# Shaping a minibinder for dynein light chain roadblock-type 1

We begin with an 84-residue helical minibinder that has no reliably predicted place on its target, dynein light chain roadblock-type 1. Every structure here is modelled, and every verdict on binding comes from calculation, not experiment.

Here is the target: MAEVEETLKRLQSQKGVQGIIVVNTEGIPIKSTMDNPTTTQYASLMHSFILKARSTVRDIDPQNDLTFLRIRSKKNEIMVAPDKDYFLIVIQNPTE

And here is the starting binder: DEDEKTLKAVFKIILRPMFSSDDEDFEEELEIFAKVAIELSADFSKEEAIELLEEAYEELREEGRYKNEEAAKELMKVVKKHFQ

A model of the two together, with the target as the first chain:
């Protein structure tokens, strides 16, 4: 217990994770570490975006499929990883 | 049951890039994904979480397209240590 808390504090201090959201294939969030307005916004926008990214990858090569999407911006990095039944969205602080 | 399927699916999402990665950047990614796994498994018993993690690992191993299992093994070690 204390060891895990120390590990988490170290991870947060060096490379912060702002939030974690799990979304089903219809874009409905089923688990989140963020408040409801933020969760809804990320879930809706990222669900739309990853569907387009997946179709883009498949249109270029029908035998391919998207495995991971990373969006880096001035204030954060958004990572989206799809699975058969869910999308995992992780929002993290920028690295330098 | 639905919660178990969700957690196992998240474990697979987290582990799959580690199986596919050729490179040594896994340490930073491992730390982030370990935090994710720990936070999402908080509602489960230690035995349930470890069992689901091992099932996810095995399902990915059976898919058979590995380039680097080392990162996935390190993530499993960190998460298991949390539950012991």
């Amino acid at each position: 217990m204390a060891e895990v808390e120390e590990t988490l504090k170290r991870l947060q201090s060096q490379k912060g994770v702002q939030g974690i959201i799990v979304v089903n294939t219809e874009g409905i969030p089923i688990k989140s570490t963020m408040d409801n307005p933020t969760t809804t916004q990320y879930a809706s926008l990222m669900h739309s975006f990853i569907l387009k990214a997946r179709s883009t990858v498949r249109d270029i090569d029908p035998q391919n499929d998207l495995t991971f999407l990373r969006i880096r911006s001035k204030k954060n990095e958004i990572m989206v990883a799809p699975d058969k039944d869910y999308f995992l969205i992780v929002i993290q602080n920028p690295t330098e | 049951d639905e919660d178990e399927k969700t957690l196992k699916a998240v474990f697979k999402i987290i582990l799959r890039p580690m199986f596919s990665s050729d490179d040594e950047d896994f340490e930073e990614e491992l730390e982030i994904f370990a935090k994710v796994a720990i936070e999402l498994s908080a509602d489960f018993s230690k035995e349930e979480a470890i069992e689901l993690l091992e099932e996810a690992y095995e399902e990915l191993r059976e898919e058979g397209r590995y380039k680097n299992e080392e990162a996935a093994k390190e993530l499993m070690k960190v998460v298991k240590k949390h539950f012991q």

Each candidate is made from the reference, our best design so far, and compared with it. Mutations are always in the binder.

## A9H

We first replace A9 in helix 1, which has no assignable contacts yet. The candidate is predicted to bind worse. Its placement remains uncertain, so we cannot say why.

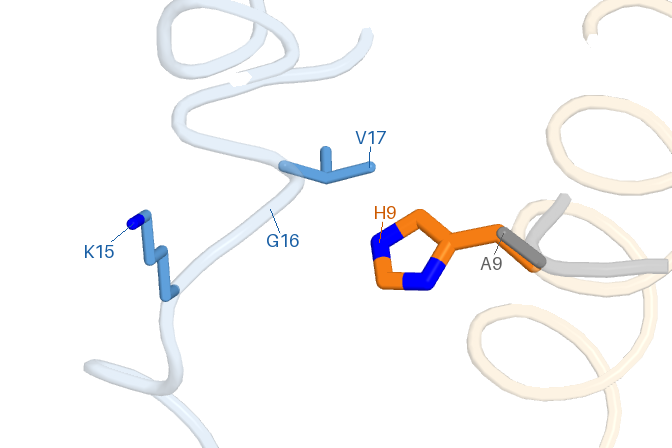
A9H near target K15, G16 and V17, with the old binder overlaid on the new pose; old side chains are gray, new ones orange and target residues blue. Only one of the repeated predictions is pictured each time, with dashes for its possible hydrogen bonds; the text goes by what most predictions agree on, which may be fewer bonds.

## L40R

Next, L40 in helix 2, likewise without known partners, becomes arginine. The calculation disfavors it. There is still no dependable pose to tell us what the charge meets.

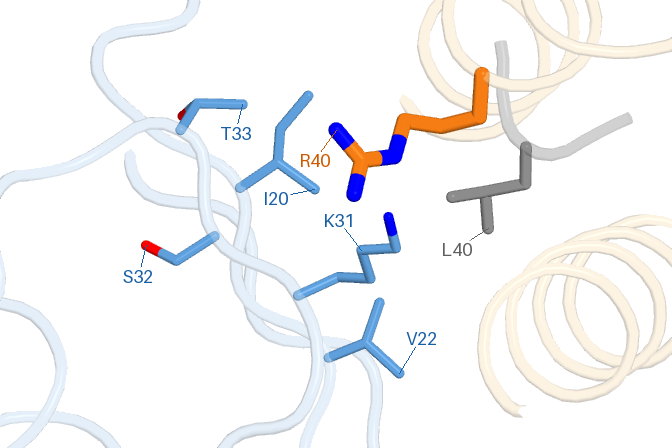
L40R with target I20, V22, K31, S32 and T33.

## E2V and I14Y

This candidate changes E2 and I14, both in helix 1 and neither with established contacts. The pair is expected to hurt. The binder stays unplaced, and we cannot apportion blame.

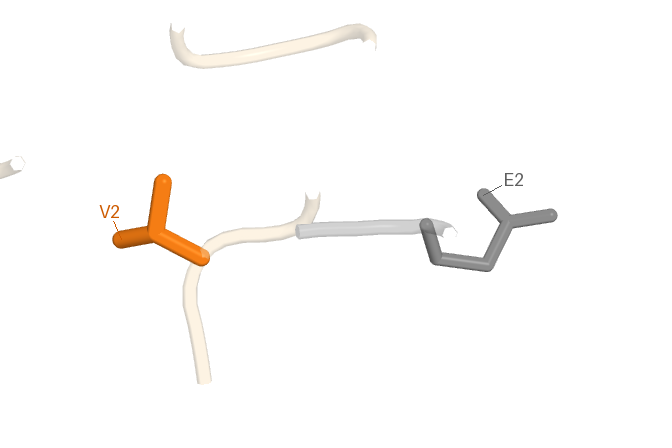
E2V, with the old binder overlaid on the new pose and no target residue near enough to draw.

## L40M and K77R

We return to L40 and also change K77 in helix 4, neither yet placed against the target. This candidate is predicted to bind better and becomes the reference. A credible pose emerges, with M40 against target I20 and R77 without a lasting partner. Flexible, nonpolar methionine plausibly suits that strand, though neither mutation is tested alone.

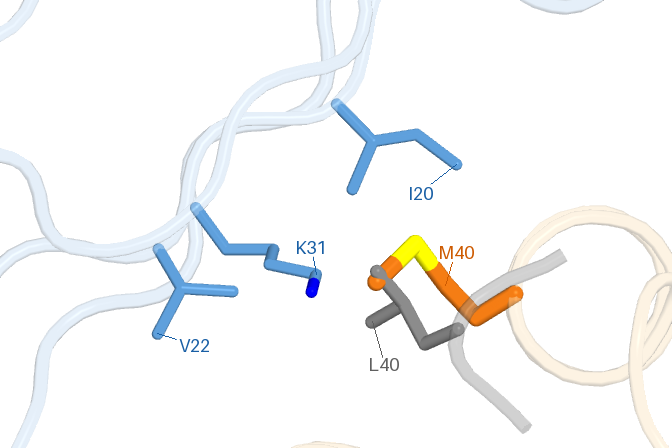
L40M with target I20, V22 and K31.

## D25E

D25, in helix 2, makes no consistent contact with the target. Lengthening it to glutamate is disfavored by the calculation. The pose becomes uncertain again, which the contacts do not explain.

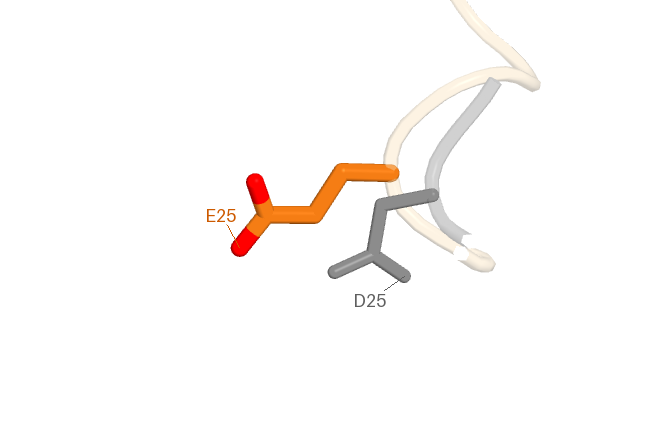
D25E, with no target residue near enough to draw.

## R16K

In helix 1, R16 forms a salt bridge with target D83. With lysine there, predicted binding is about the same, so the reference stays. The bridge disappears while binder V36 picks up target L88. Either the bridge contributes little or the gain offsets it.

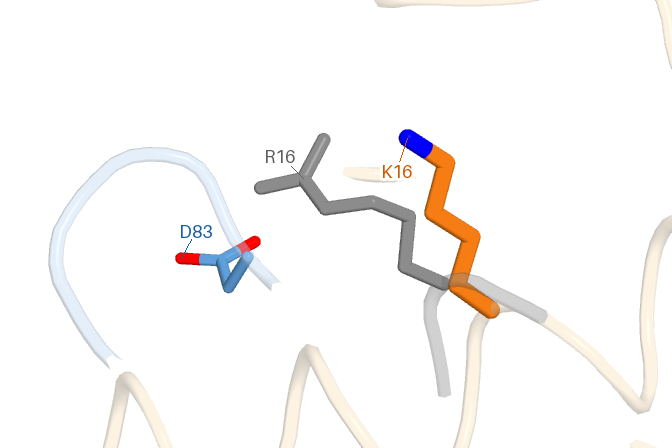
R16K with target D83.

## E28D and E29A

These helix 2 glutamates both form salt bridges with target R70. E28 also lies near the like-charged target E77, and E29 rests against target F68. Shortening one and neutralizing the other is expected to hurt greatly. No reliable pose survives, suggesting that acids reaching R70 help anchor the binder.

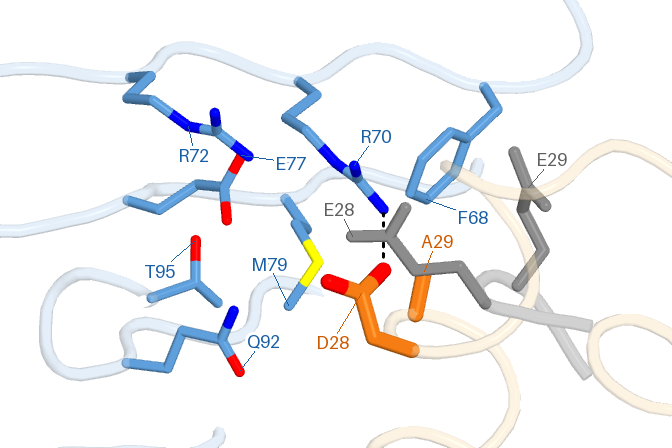
E28D and E29A with target F68, R70, R72, E77, M79, Q92 and T95.

## K35Q

K35, in helix 2, lies against target L11 and V17. The calculation favors glutamine, and we carry it forward. Q35 keeps both contacts and hydrogen-bonds to the backbone of target V17, while binder I32 gains target G16. A neutral amide probably suits this nonpolar spot with an available backbone partner.

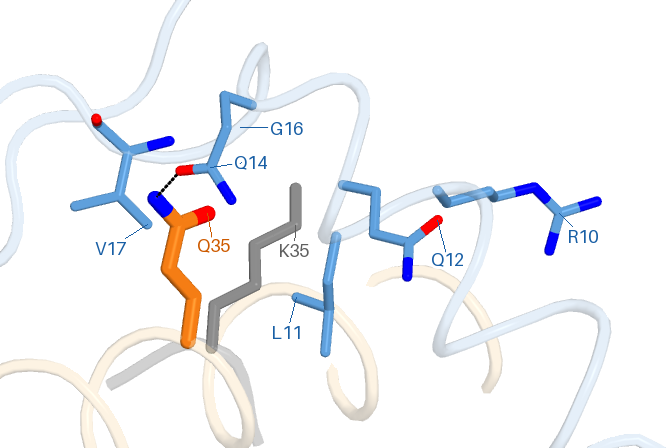
K35Q with target R10, L11, Q12, Q14, G16 and V17.

## T6I and E27D

T6, in helix 1, only grazes target V22, I30 and Y86; E27, in helix 2, has no regular partner. Changing both gives a candidate predicted to bind worse. I6 sits more fully against those residues, and D27 remains unengaged. Binder I13 gains target P82, but binder I32 loses target G16. Either mutation could be responsible.

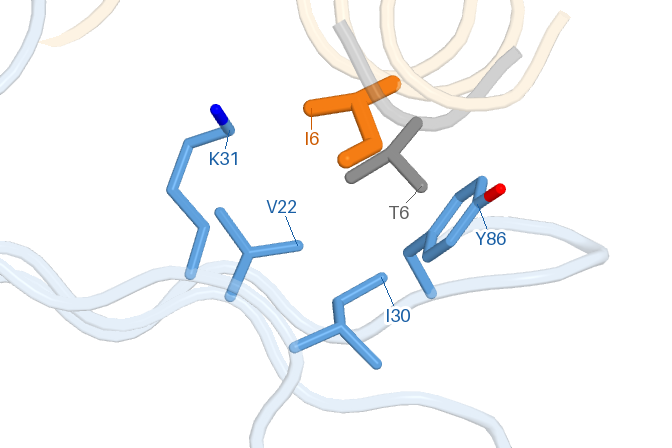
T6I with target V22, I30, K31 and Y86.

## I32T

I32, in helix 2, touches target G16, V17 and Q92. Threonine leaves predicted binding essentially unchanged, and we keep isoleucine. T32 trades that packing for a hydrogen bond to target Q92, apparently an even exchange.

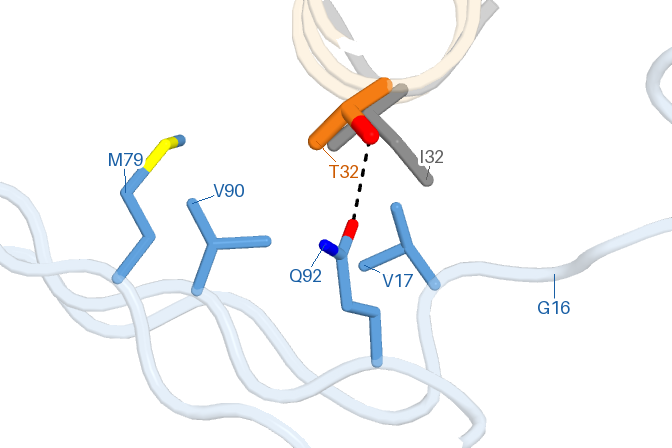
I32T with target G16, V17, M79, V90 and Q92.

## T6V

Back to T6 and its light contact with target V22, I30 and Y86, now trying valine alone. This is expected to help, and it updates the reference. V6 nestles against those residues and target K31. Binder A9, I13 and F33 also gain target D83, P82 and F68, respectively. Swapping a hydroxyl for a methyl probably suits this greasy patch without adding bulk. The earlier isoleucine may have been too large, or its companion mutation costly.

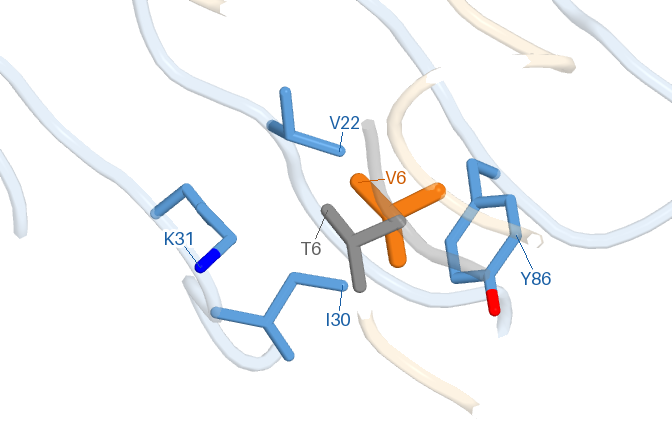
T6V with target V22, I30, K31 and Y86.

## E28R

In the current reference, E28 rests against target T95. Reverse its charge, and the candidate is predicted to bind far worse. R28 sits near target R70 and R72, and the binder moves. Binder I32 and F33 find new partners, but V10, P17 and I32 lose target L88, F68 and G16, respectively. Repulsion between arginines is the likely cause.

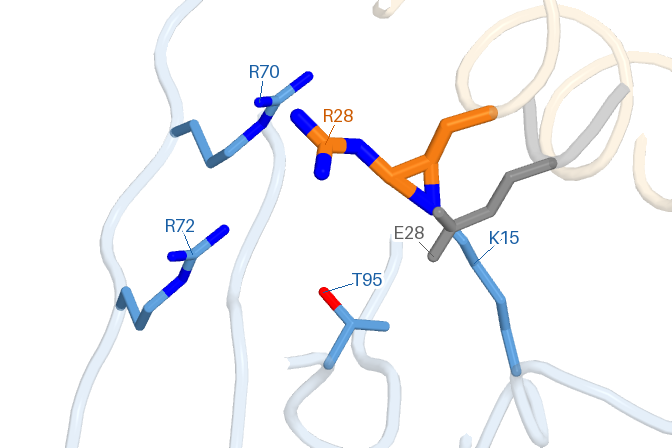
E28R with target K15, R70, R72 and T95.

## D25E and E74M

Neither D25 nor E74, in helix 4, holds on to the target. The calculation is largely indifferent to changing both, so neither is kept. E25 stays free, while M74 reaches target E3 and V4. Binder E29 gains packing with target R70, V78 meets target T7, and K81 bridges to target E5. More contacts need not mean better predicted binding, though D25E, disfavored earlier, might mask a benefit.

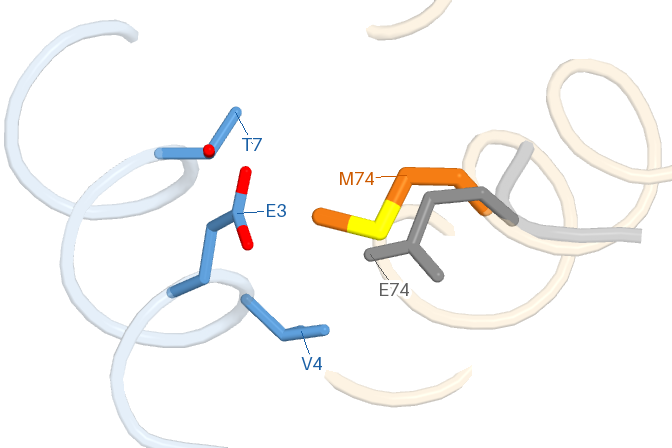
E74M with target E3, V4 and T7.

## D3Q and V36P

D3, in helix 1, forms a salt bridge with target K31, and V36, in helix 2, sits against target I20 and V90. Together these mutations are strongly disfavored by the calculation. Q3 merely brushes target I30 and K31, while P36 keeps valine's partners. The binder repositions, gaining some contacts but losing those with target P82 and F68 through I13 and P17, along with the bridge from E29 to target R70. Proline may distort the helix, and the lost charge may matter too.

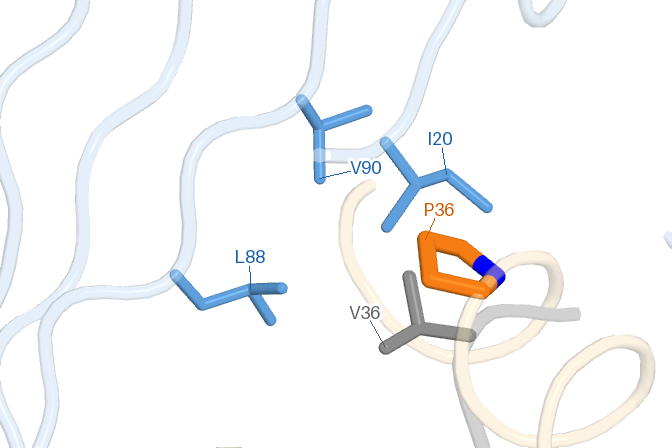
V36P with target I20, L88 and V90.

## E31L

E31, in helix 2, leans on target L11. Leucine here is expected to hurt. L31 meets target V4 and T7 instead, and the binder resettles. Despite gains elsewhere, binder P17, I32 and Q35 lose target F68, G16 and V17, respectively. The nonpolar side chain may draw helix 2 away from a better arrangement.

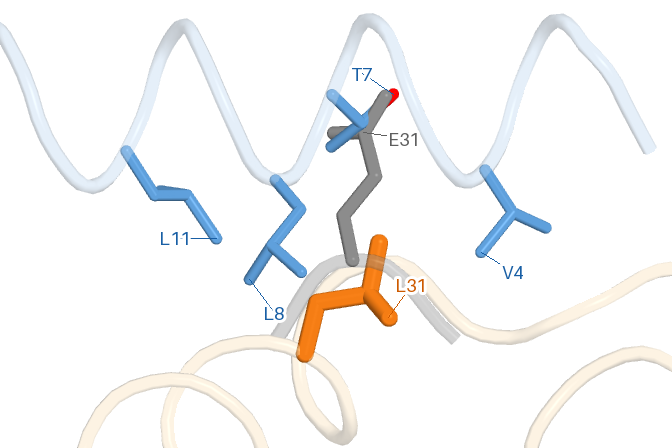
E31L with target V4, T7, L8 and L11, the old binder overlaid on the new pose.

## K12R and P17V

Both positions lie in helix 1, where K12 skims target D83 and P17 touches target F68. The candidate is predicted to bind better, and both mutations are kept. R12 lies along target D83 and K84, forming a salt bridge with D83 despite K84's like charge. V17 retains target F68, although binder F33 loses it and K81 loses target V4. Arginine's reach could explain the gain, as could removing a helical proline.

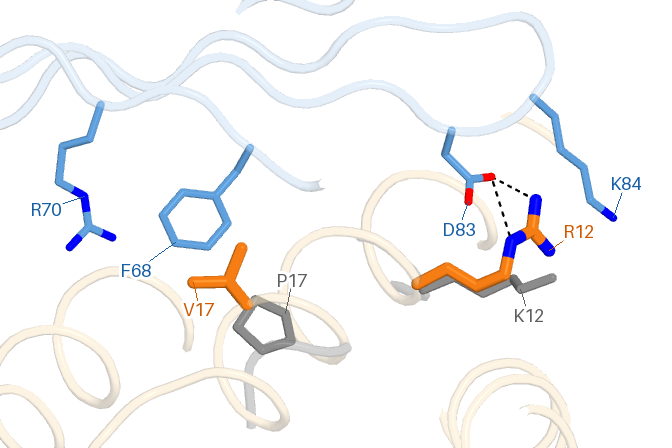
K12R and P17V with target F68, R70, D83 and K84.

## S20R

S20, in helix 1, has no persistent target partner. Arginine makes no appreciable difference to predicted binding, and the reference stands. R20 only just reaches target T67, and binder D3 loses its bridge to target K31. This position seems peripheral.

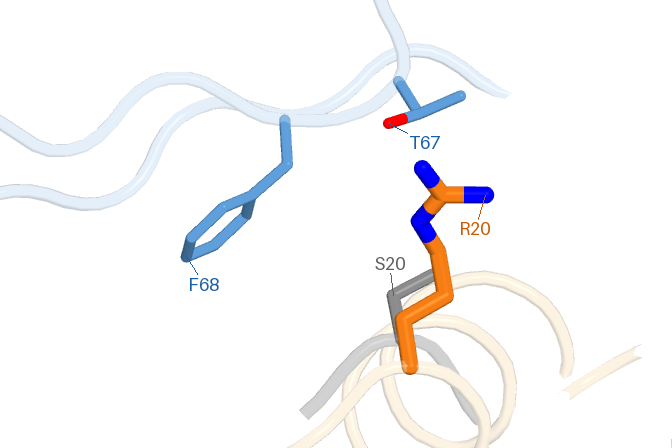
S20R with target T67 and F68.

## What the target wants

The best design carries T6V, K12R, P17V, K35Q, L40M and K77R. It has a confidently modelled interface and is predicted to bind far better than the start.

Its sequence is: DEDEKVLKAVFRIILRVMFSSDDEDFEEELEIFAQVAIEMSADFSKEEAIELLEEAYEELREEGRYKNEEAAKELMRVVKKHFQ

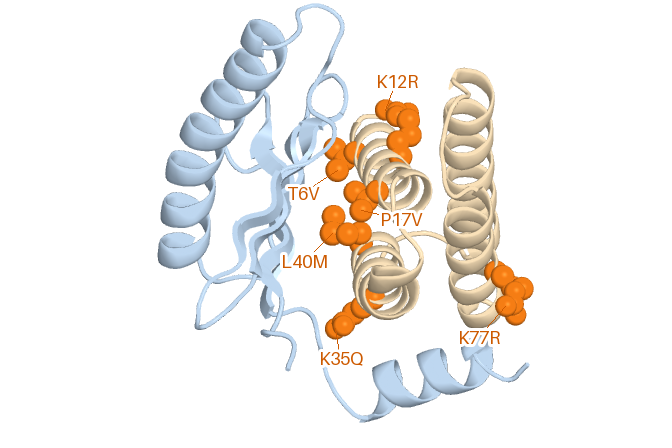
The final complex, with the target pale blue, the binder pale orange and side chains changed from the start as orange spheres.

The predictions favor two helices laying nonpolar side chains across the target's strands. On binder helix 1, compact V6 meets target V22 and Y86, V10 and I13 cover target L88, and V17 meets target F68. On helix 2, F33 meets target M79, V36 covers target I20 and V90, and M40 joins it at I20. Position 32 accepts isoleucine or threonine.

Around that core, they favor matched polar groups: glutamine at 35 for the target's V17 backbone, arginine at 12 near target D83, and glutamates at 28 and 29 near target R70. Binder D3 and E31 pair with target K31 and R10, while the bridge from binder R16 seems less essential.

They argue against arginine at 28 or 40, leucine at 31, and weakening both acids near target R70. Proline at 36 is also suspect, though it is never tested alone.